Mutating an antibody Fv against a DUF3298 protein

The target is a DUF3298 domain-containing protein from Jeotgalicoccus, possibly a single domain of it.

Target sequence: MIFANGDKVITYQDDASVIKNIKAQYDQEALKVNNPYIGEVAFTKNTVSFYYDPVEVMENENTIEPANYIISIVEPMLDSVSEGK

Starting Fv, numbered sequentially along each chain: VH: EVQLVESGGGLVQPGGSLRLSCAASGFTLDESAIHWVRQAPGKGLEWVASISFAYGFTYYADSVKGRFTISADTSKNTAYLQMNSLRAEDTAVYYCARLTVVPSYSGDDSGGYWGQGTLVTVSS VL: DIQMTQSPSSLSASVGDRVTITCRASQSIYYLLAWYQQKPGKAPKLLIYSATSLQSGVPSRFSGSRSGTDFTLTISSLQPEDFATYYCQQGSSLPYTFGQGTKVEIK

Here is the predicted structure of the unmutated complex.
Amino acid sequence: MIFANGDKVITYQDDASVIKNIKAQYDQEALKVNNPYIGEVAFTKNTVSFYYDPVEVMENENTIEPANYIISIVEPMLDSVSEGK
Amino acid sequence: EVQLVESGGGLVQPGGSLRLSCAASGFTLDESAIHWVRQAPGKGLEWVASISFAYGFTYYADSVKGRFTISADTSKNTAYLQMNSLRAEDTAVYYCARLTVVPSYSGDDSGGYWGQGTLVTVSS
Amino acid sequence: DIQMTQSPSSLSASVGDRVTITCRASQSIYYLLAWYQQKPGKAPKLLIYSATSLQSGVPSRFSGSRSGTDFTLTISSLQPEDFATYYCQQGSSLPYTFGQGTKVEIK
Repeated sequence: MIFANGDKVITYQDDASVIKNIKAQYDQEALKVNNPYIGEVAFTKNTVSFYYDPVEVMENENTIEPANYIISIVEPMLDSVSEGK
Repeated sequence: EVQLVESGGGLVQPGGSLRLSCAASGFTLDESAIHWVRQAPGKGLEWVASISFAYGFTYYADSVKGRFTISADTSKNTAYLQMNSLRAEDTAVYYCARLTVVPSYSGDDSGGYWGQGTLVTVSS
Repeated sequence: DIQMTQSPSSLSASVGDRVTITCRASQSIYYLLAWYQQKPGKAPKLLIYSATSLQSGVPSRFSGSRSGTDFTLTISSLQPEDFATYYCQQGSSLPYTFGQGTKVEIK
């Protein structure tokens, strides 16, 4: 499940095994989170969170709801990893 | 309870002006965008303008740029649409709405709130 | 601008029928799509958000699905109160755009 967690964070929540797999790929640099608006990526047991700059997104991407834009970047990437849990 | 209430519609001649209001209650406008969407008689929905209160960004459809101005007064929890140089094709019911297509942290409270609409008629 | 092509423009169906309505986006919008129901003289009512998520208080006979840029609203068993016009809306980028609408008539 992916959702907006305030106005600066997008959070993906899933079973711990899925999050562990995502973290493993992130630590090995197999999961590319190379986007100018996304800074910190933080993990808990059941979540991964993407911190972003809403002002930079709104200034550059013609959107007034920057979370929608960030989801459009991260969701496809996460779908490819979360299959086969 | 979340509520949006539009007002200020009416009959106006081409070239005239109107100011629409959207009074919000049950939430603050500080982290939300408010959108104006219009529907001409017998036609579909057309996005018109948006404002982010927290960041001060405003956006307009090409059909209204330079003629319409969206603004807000946070002390009154109210958004406004100033419509100048009105044309016959601006005739529509105008809705204010929260247009969110993603879930928020608190579940399904991120959108789906529309006012009742206010009719603007631009006719000679 | 992202064009939303909605079909059919109208349909007639009997109570109990399964009804499907489709929208196609002119470019990827991921899951950033909503479905609305609008009855005459009323504001649009949100049915589905994030392409597949049912809004609170909406009957479970309504569902949404996505395949790439193709989105479907399904009413599994049409009821008399489902007479309305239905719109899809993309929320990916401004200008936010709506499908042209589908008028559903009950036989």

All structures and binding effects here are computed estimates that only experiments could confirm.

The first step is VH V102→S, in CDR-H3, where valine packs against target helix residue I71. Is predicted binding preserved, improved, or reduced?

Result: Reduced. The model cannot place the variant reliably. Small, polar serine probably makes a poor partner for isoleucine. The starting design remains the parent sequence, on which each mutation is made.

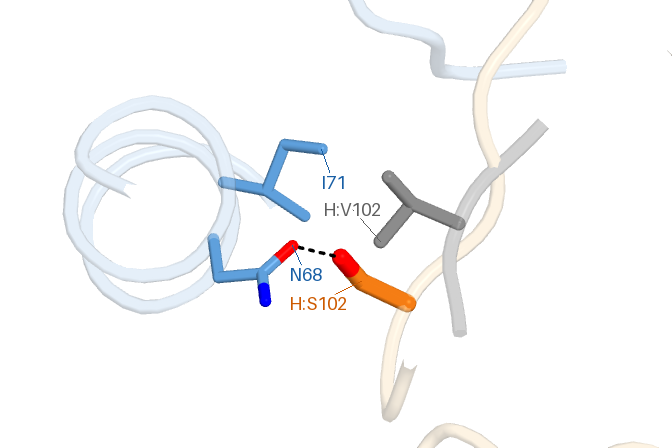
VH V102→S near target N68 and I71, with the old side chain gray, the new one orange and target residues blue. Only one of the repeated predictions is pictured each time, with dashes for its possible hydrogen bonds; the description keeps to bonds found in a majority of the models.

In CDR-H2, VH S52 rests against target loop residue I64. Would you expect S52→P to improve or spoil binding?

Result: It is predicted to spoil it, and the binding arrangement becomes uncertain. Proline restricts the backbone and lacks an amide hydrogen, so it may distort the CDR.

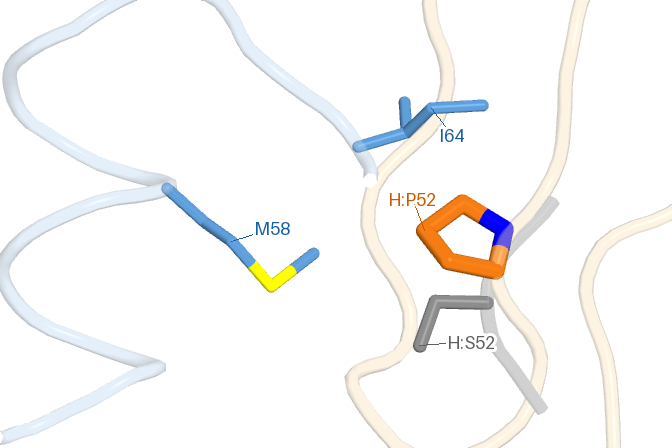
VH S52→P near target M58 and I64.

Return to VH V102, beside target I71. What does V102→F do to predicted affinity?

Result: It decreases, and no convincing complex emerges. With serine also unfavorable, the site seems to want a compact hydrophobic group.

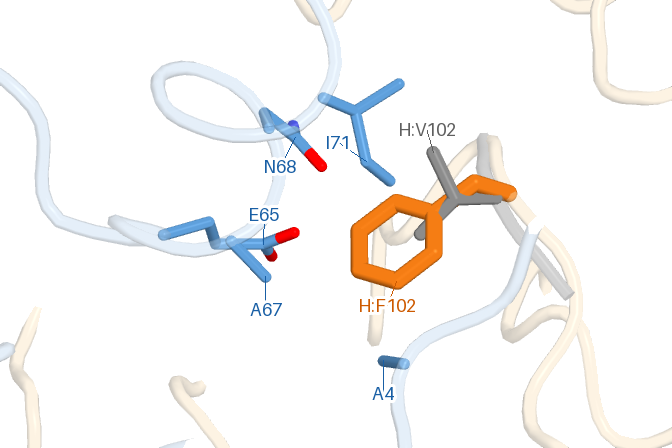
VH V102→F amid target A4, E65, N68 and I71.

VL L94, in CDR-L3, lies along target N62, T63 and I64, hydrogen-bonding to N62 through its backbone. True or false: with L94→R, the Fv is expected to bind less well than the parent sequence.

Result: True, and its position on the target is unclear. A long, charged side chain may fit this loop poorly.

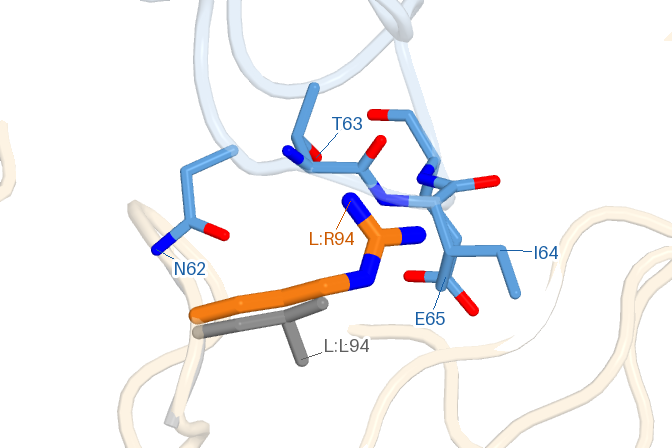
VL L94→R, overlaid on the earlier design's pose, with target N62 through E65.

VL L94→A shortens that same leucine beside target N62 through I64. Does modelled binding hold, rise, or fall?

Result: It falls, again without a dependable structure. Alanine could make the same backbone bonds, so leucine's nonpolar bulk probably matters.

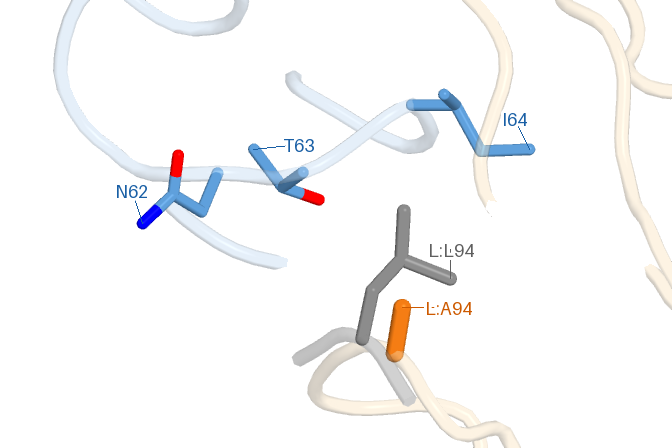
VL L94→A with target N62, T63 and I64.

Next door, VL S93 only grazes target N62. Is S93→I likely to help or harm binding?

Result: It seems to do neither in the prediction. Isoleucine also just brushes N62, apparently adding little. The parent sequence keeps serine.

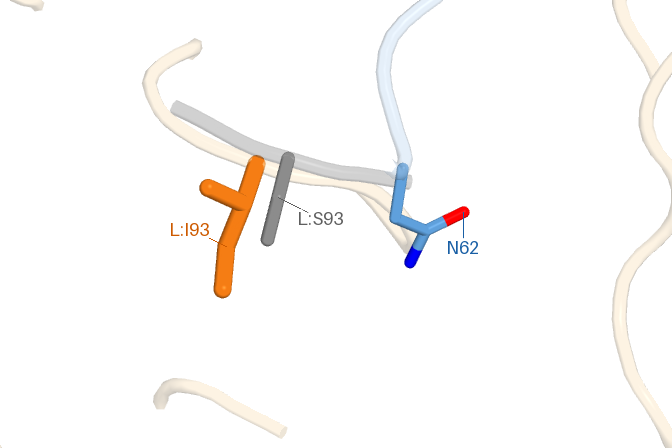
VL S93→I beside target N62.

VH Y55, in CDR-H2, hydrogen-bonds to target D7 and covers helix residues P54, V55 and M58. How does Y55→F affect computed affinity?

Result: Affinity decreases, and the Fv has no well-defined placement. Only the hydroxyl is removed, which suggests that the bond to D7 matters.

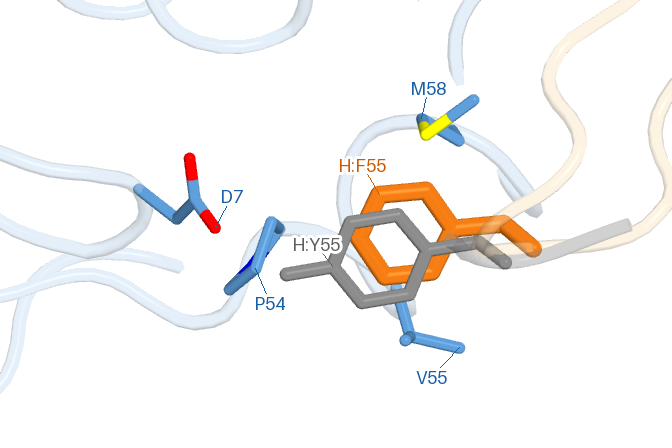
VH Y55→F with target D7, P54, V55 and M58.

VH S50, also in CDR-H2, touches target I64. True or false: S50→T weakens predicted binding.

Result: True, and the modelled complex is doubtful. There may be no room for threonine's extra methyl group.

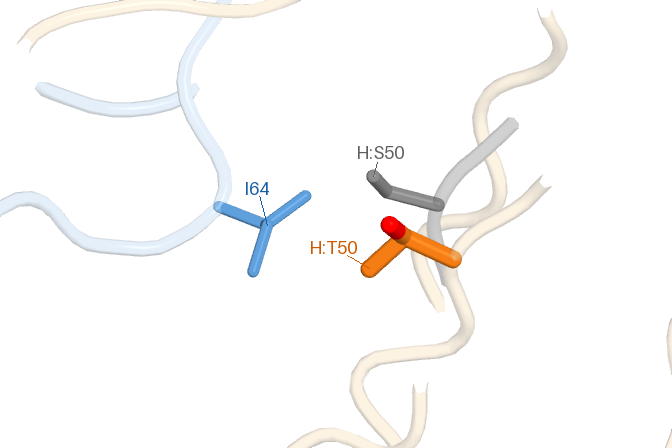
VH S50→T beside target I64.

VH Y55→H replaces the tyrosine that spans target D7 and the P54, V55 and M58 patch. Is predicted binding preserved, improved, or reduced?

Result: Reduced, with no trustworthy pose. Histidine can hydrogen-bond, but is shorter and more polar. Taken with phenylalanine, this suggests a need for both tyrosine's ring and its far-reaching hydroxyl.

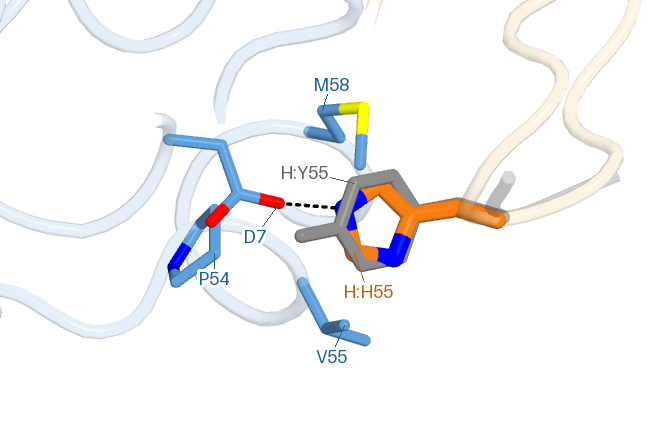
VH Y55→H with target D7, P54, V55 and M58.

Nearby, VH F57 lies against target V55, M58 and E59. Should F57→R improve or spoil binding?

Result: The prediction is that it spoils it, leaving the docking unresolved. Arginine might pair with E59, but the nonpolar V55 and M58 probably prefer a ring.

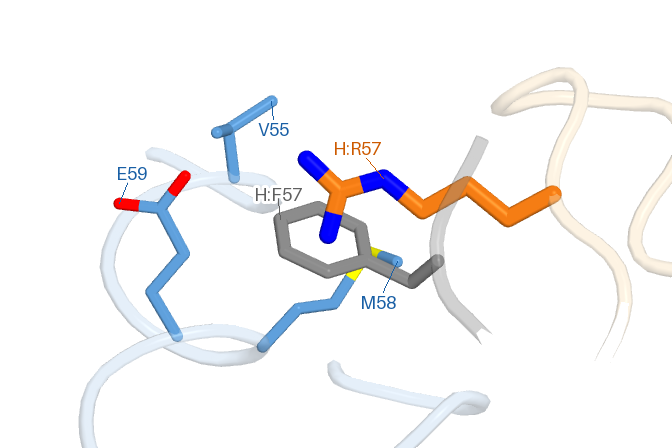
VH F57→R with target V55, M58 and E59.

VH E31, in CDR-H1, makes no lasting contact with the target. What does the charge reversal E31→K do to expected affinity?

Result: Affinity drops, and the model settles on no reliable arrangement. The contacts do not explain why.

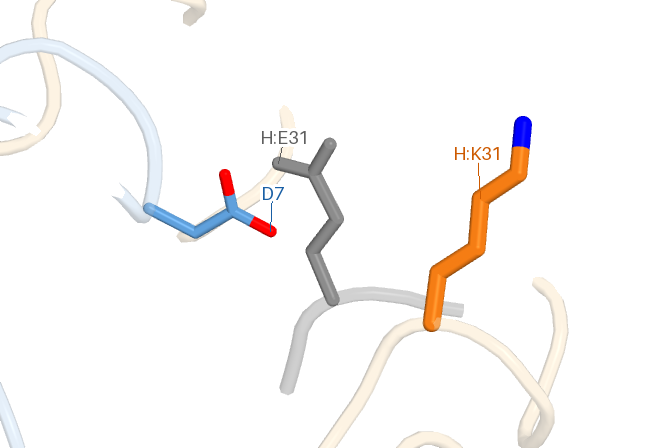
VH E31→K with target D7.

VH H35, in CDR-H1, hydrogen-bonds to target loop residue E65. True or false: H35→R leaves the Fv a poorer binder in the model.

Result: True, and its orientation is uncertain. Although the charge complements glutamate, arginine may be too long for this usually enclosed position.

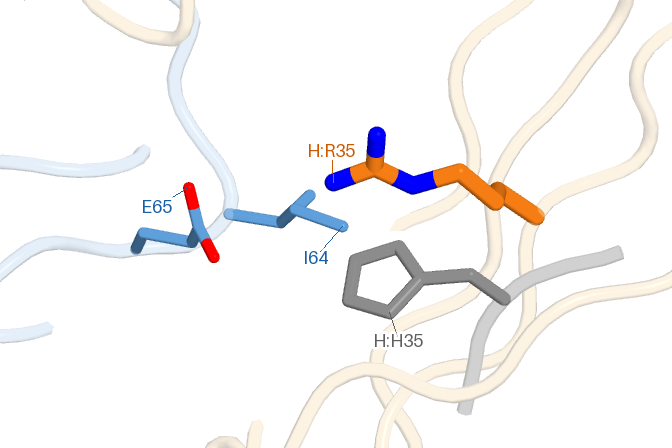
VH H35→R with target I64 and E65.

VL Y31, in CDR-L1, leans on target helix residue E75. Does Y31→K preserve, improve, or reduce predicted binding?

Result: It improves it greatly, and this variant becomes the parent sequence. Lysine forms a salt bridge with E75, and that charge pairing is the likely reason. VL Y30 switches its hydrogen bond from the target S72 backbone to E75. VH A33 gains packing on target E65 and VH V102 on target N68, while VH Y59 loses hold of target T63.

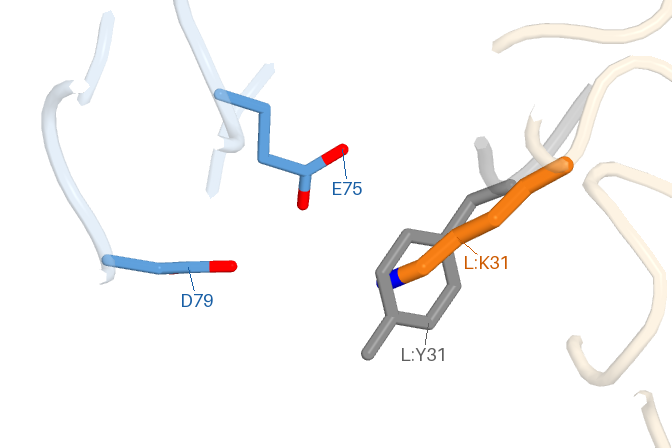
VL Y31→K with target E75 and D79.

In this parent sequence, VH Y59 of CDR-H2 hydrogen-bonds to the target M58 backbone and packs against target I64. Would you expect Y59→T to help or hurt?

Result: It hurts predicted binding badly. Threonine scarcely reaches I64 and the bond to M58 is gone, presumably because the side chain is too short.

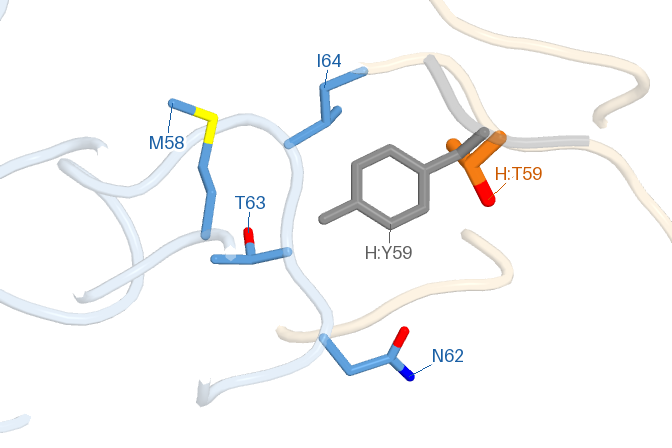
VH Y59→T with target M58, N62, T63 and I64.

VL Y96, in CDR-L3, both packs against and hydrogen-bonds to target E65. How does Y96→W change modelled affinity?

Result: It falls sharply, and no credible complex is found. Tryptophan lacks the hydroxyl and may crowd the target loop.

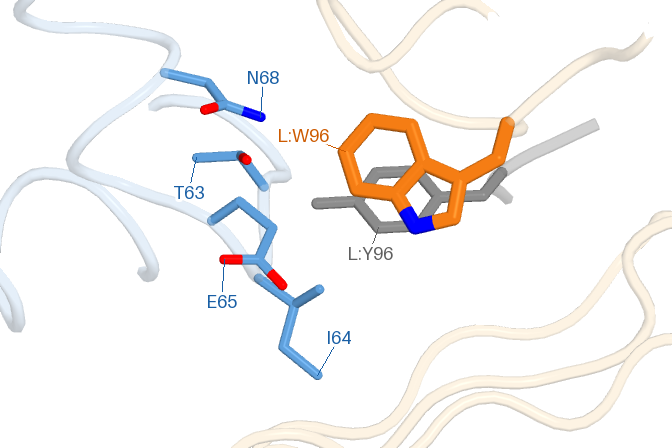
VL Y96→W with target T63, I64, E65 and N68.

VH S52→Y enlarges the serine that touches target I64. True or false: the Fv is now predicted to bind less well than the parent sequence.

Result: False; it is predicted to bind better, and the mutation is kept. Tyrosine packs against target M58, I64 and P66, probably filling a hydrophobic space without proline's backbone constraint. VH F57 now reaches I64 as well. Around target E65, VH T100 gains a hydrogen bond and VH H35 gains packing, while VH A33 loses its contact and VL Y96 loses its bond to the side chain.

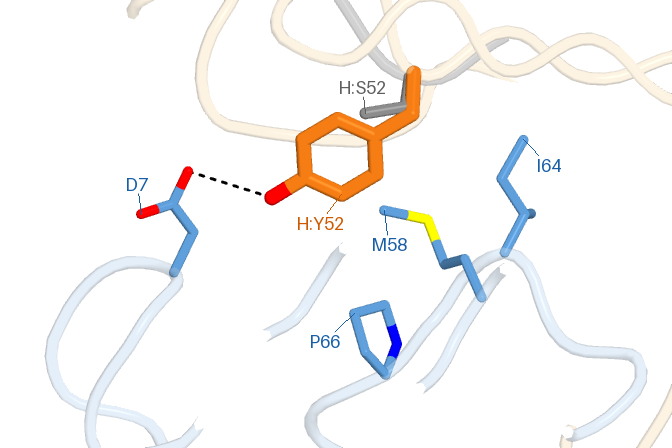
VH S52→Y with target D7, M58, I64 and P66.

The best design carries VL Y31→K and VH S52→Y. It is predicted to bind far better than the starting Fv, with a confidently modelled interface.

Final sequence: VH: EVQLVESGGGLVQPGGSLRLSCAASGFTLDESAIHWVRQAPGKGLEWVASIYFAYGFTYYADSVKGRFTISADTSKNTAYLQMNSLRAEDTAVYYCARLTVVPSYSGDDSGGYWGQGTLVTVSS VL: DIQMTQSPSSLSASVGDRVTITCRASQSIYKLLAWYQQKPGKAPKLLIYSATSLQSGVPSRFSGSRSGTDFTLTISSLQPEDFATYYCQQGSSLPYTFGQGTKVEIK

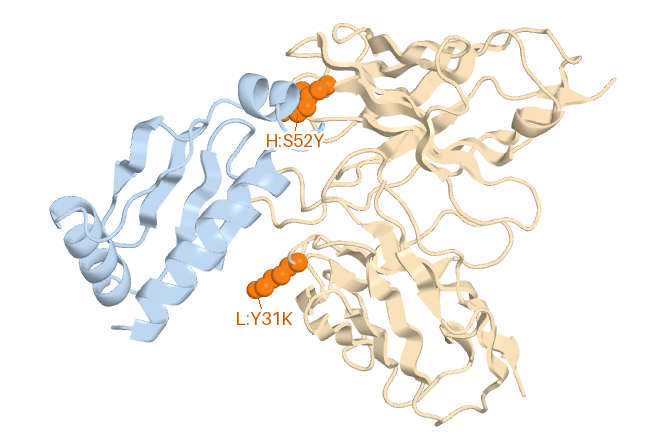
The whole final complex, with the target pale blue, the Fv pale orange and side chains that differ from the start as orange spheres.

What, then, does this target want? The predictions favor aromatic rings at VH 52, 55, 57 and 59 over the largely hydrophobic surface of target P54, V55, M58, I64 and P66. Tyrosine suits VH 55 and 59, where it also hydrogen-bonds to target D7 and the M58 backbone.

Along the target loop from N62 to E65, they favor leucine at VL 94, tyrosine at VL 96, histidine at VH 35 and a small serine at VH 50. On the following helix, they favor a compact valine at VH 102 against target I71, and lysine at VL 31 opposite target E75. The backbone bonds from VH P103 and Y105 to target A4, and from VL G91 to target N68, persist but are untested.

The predictions argue against proline at VH 52, shortening VH Y59 or VL L94, and extra bulk at VH 50, VH 102 or VL 96. Positive charge is no general remedy on this acidic target: it is favored at VL 31, where it forms a salt bridge, but not at VH 31, 35 or 57, or at VL 94.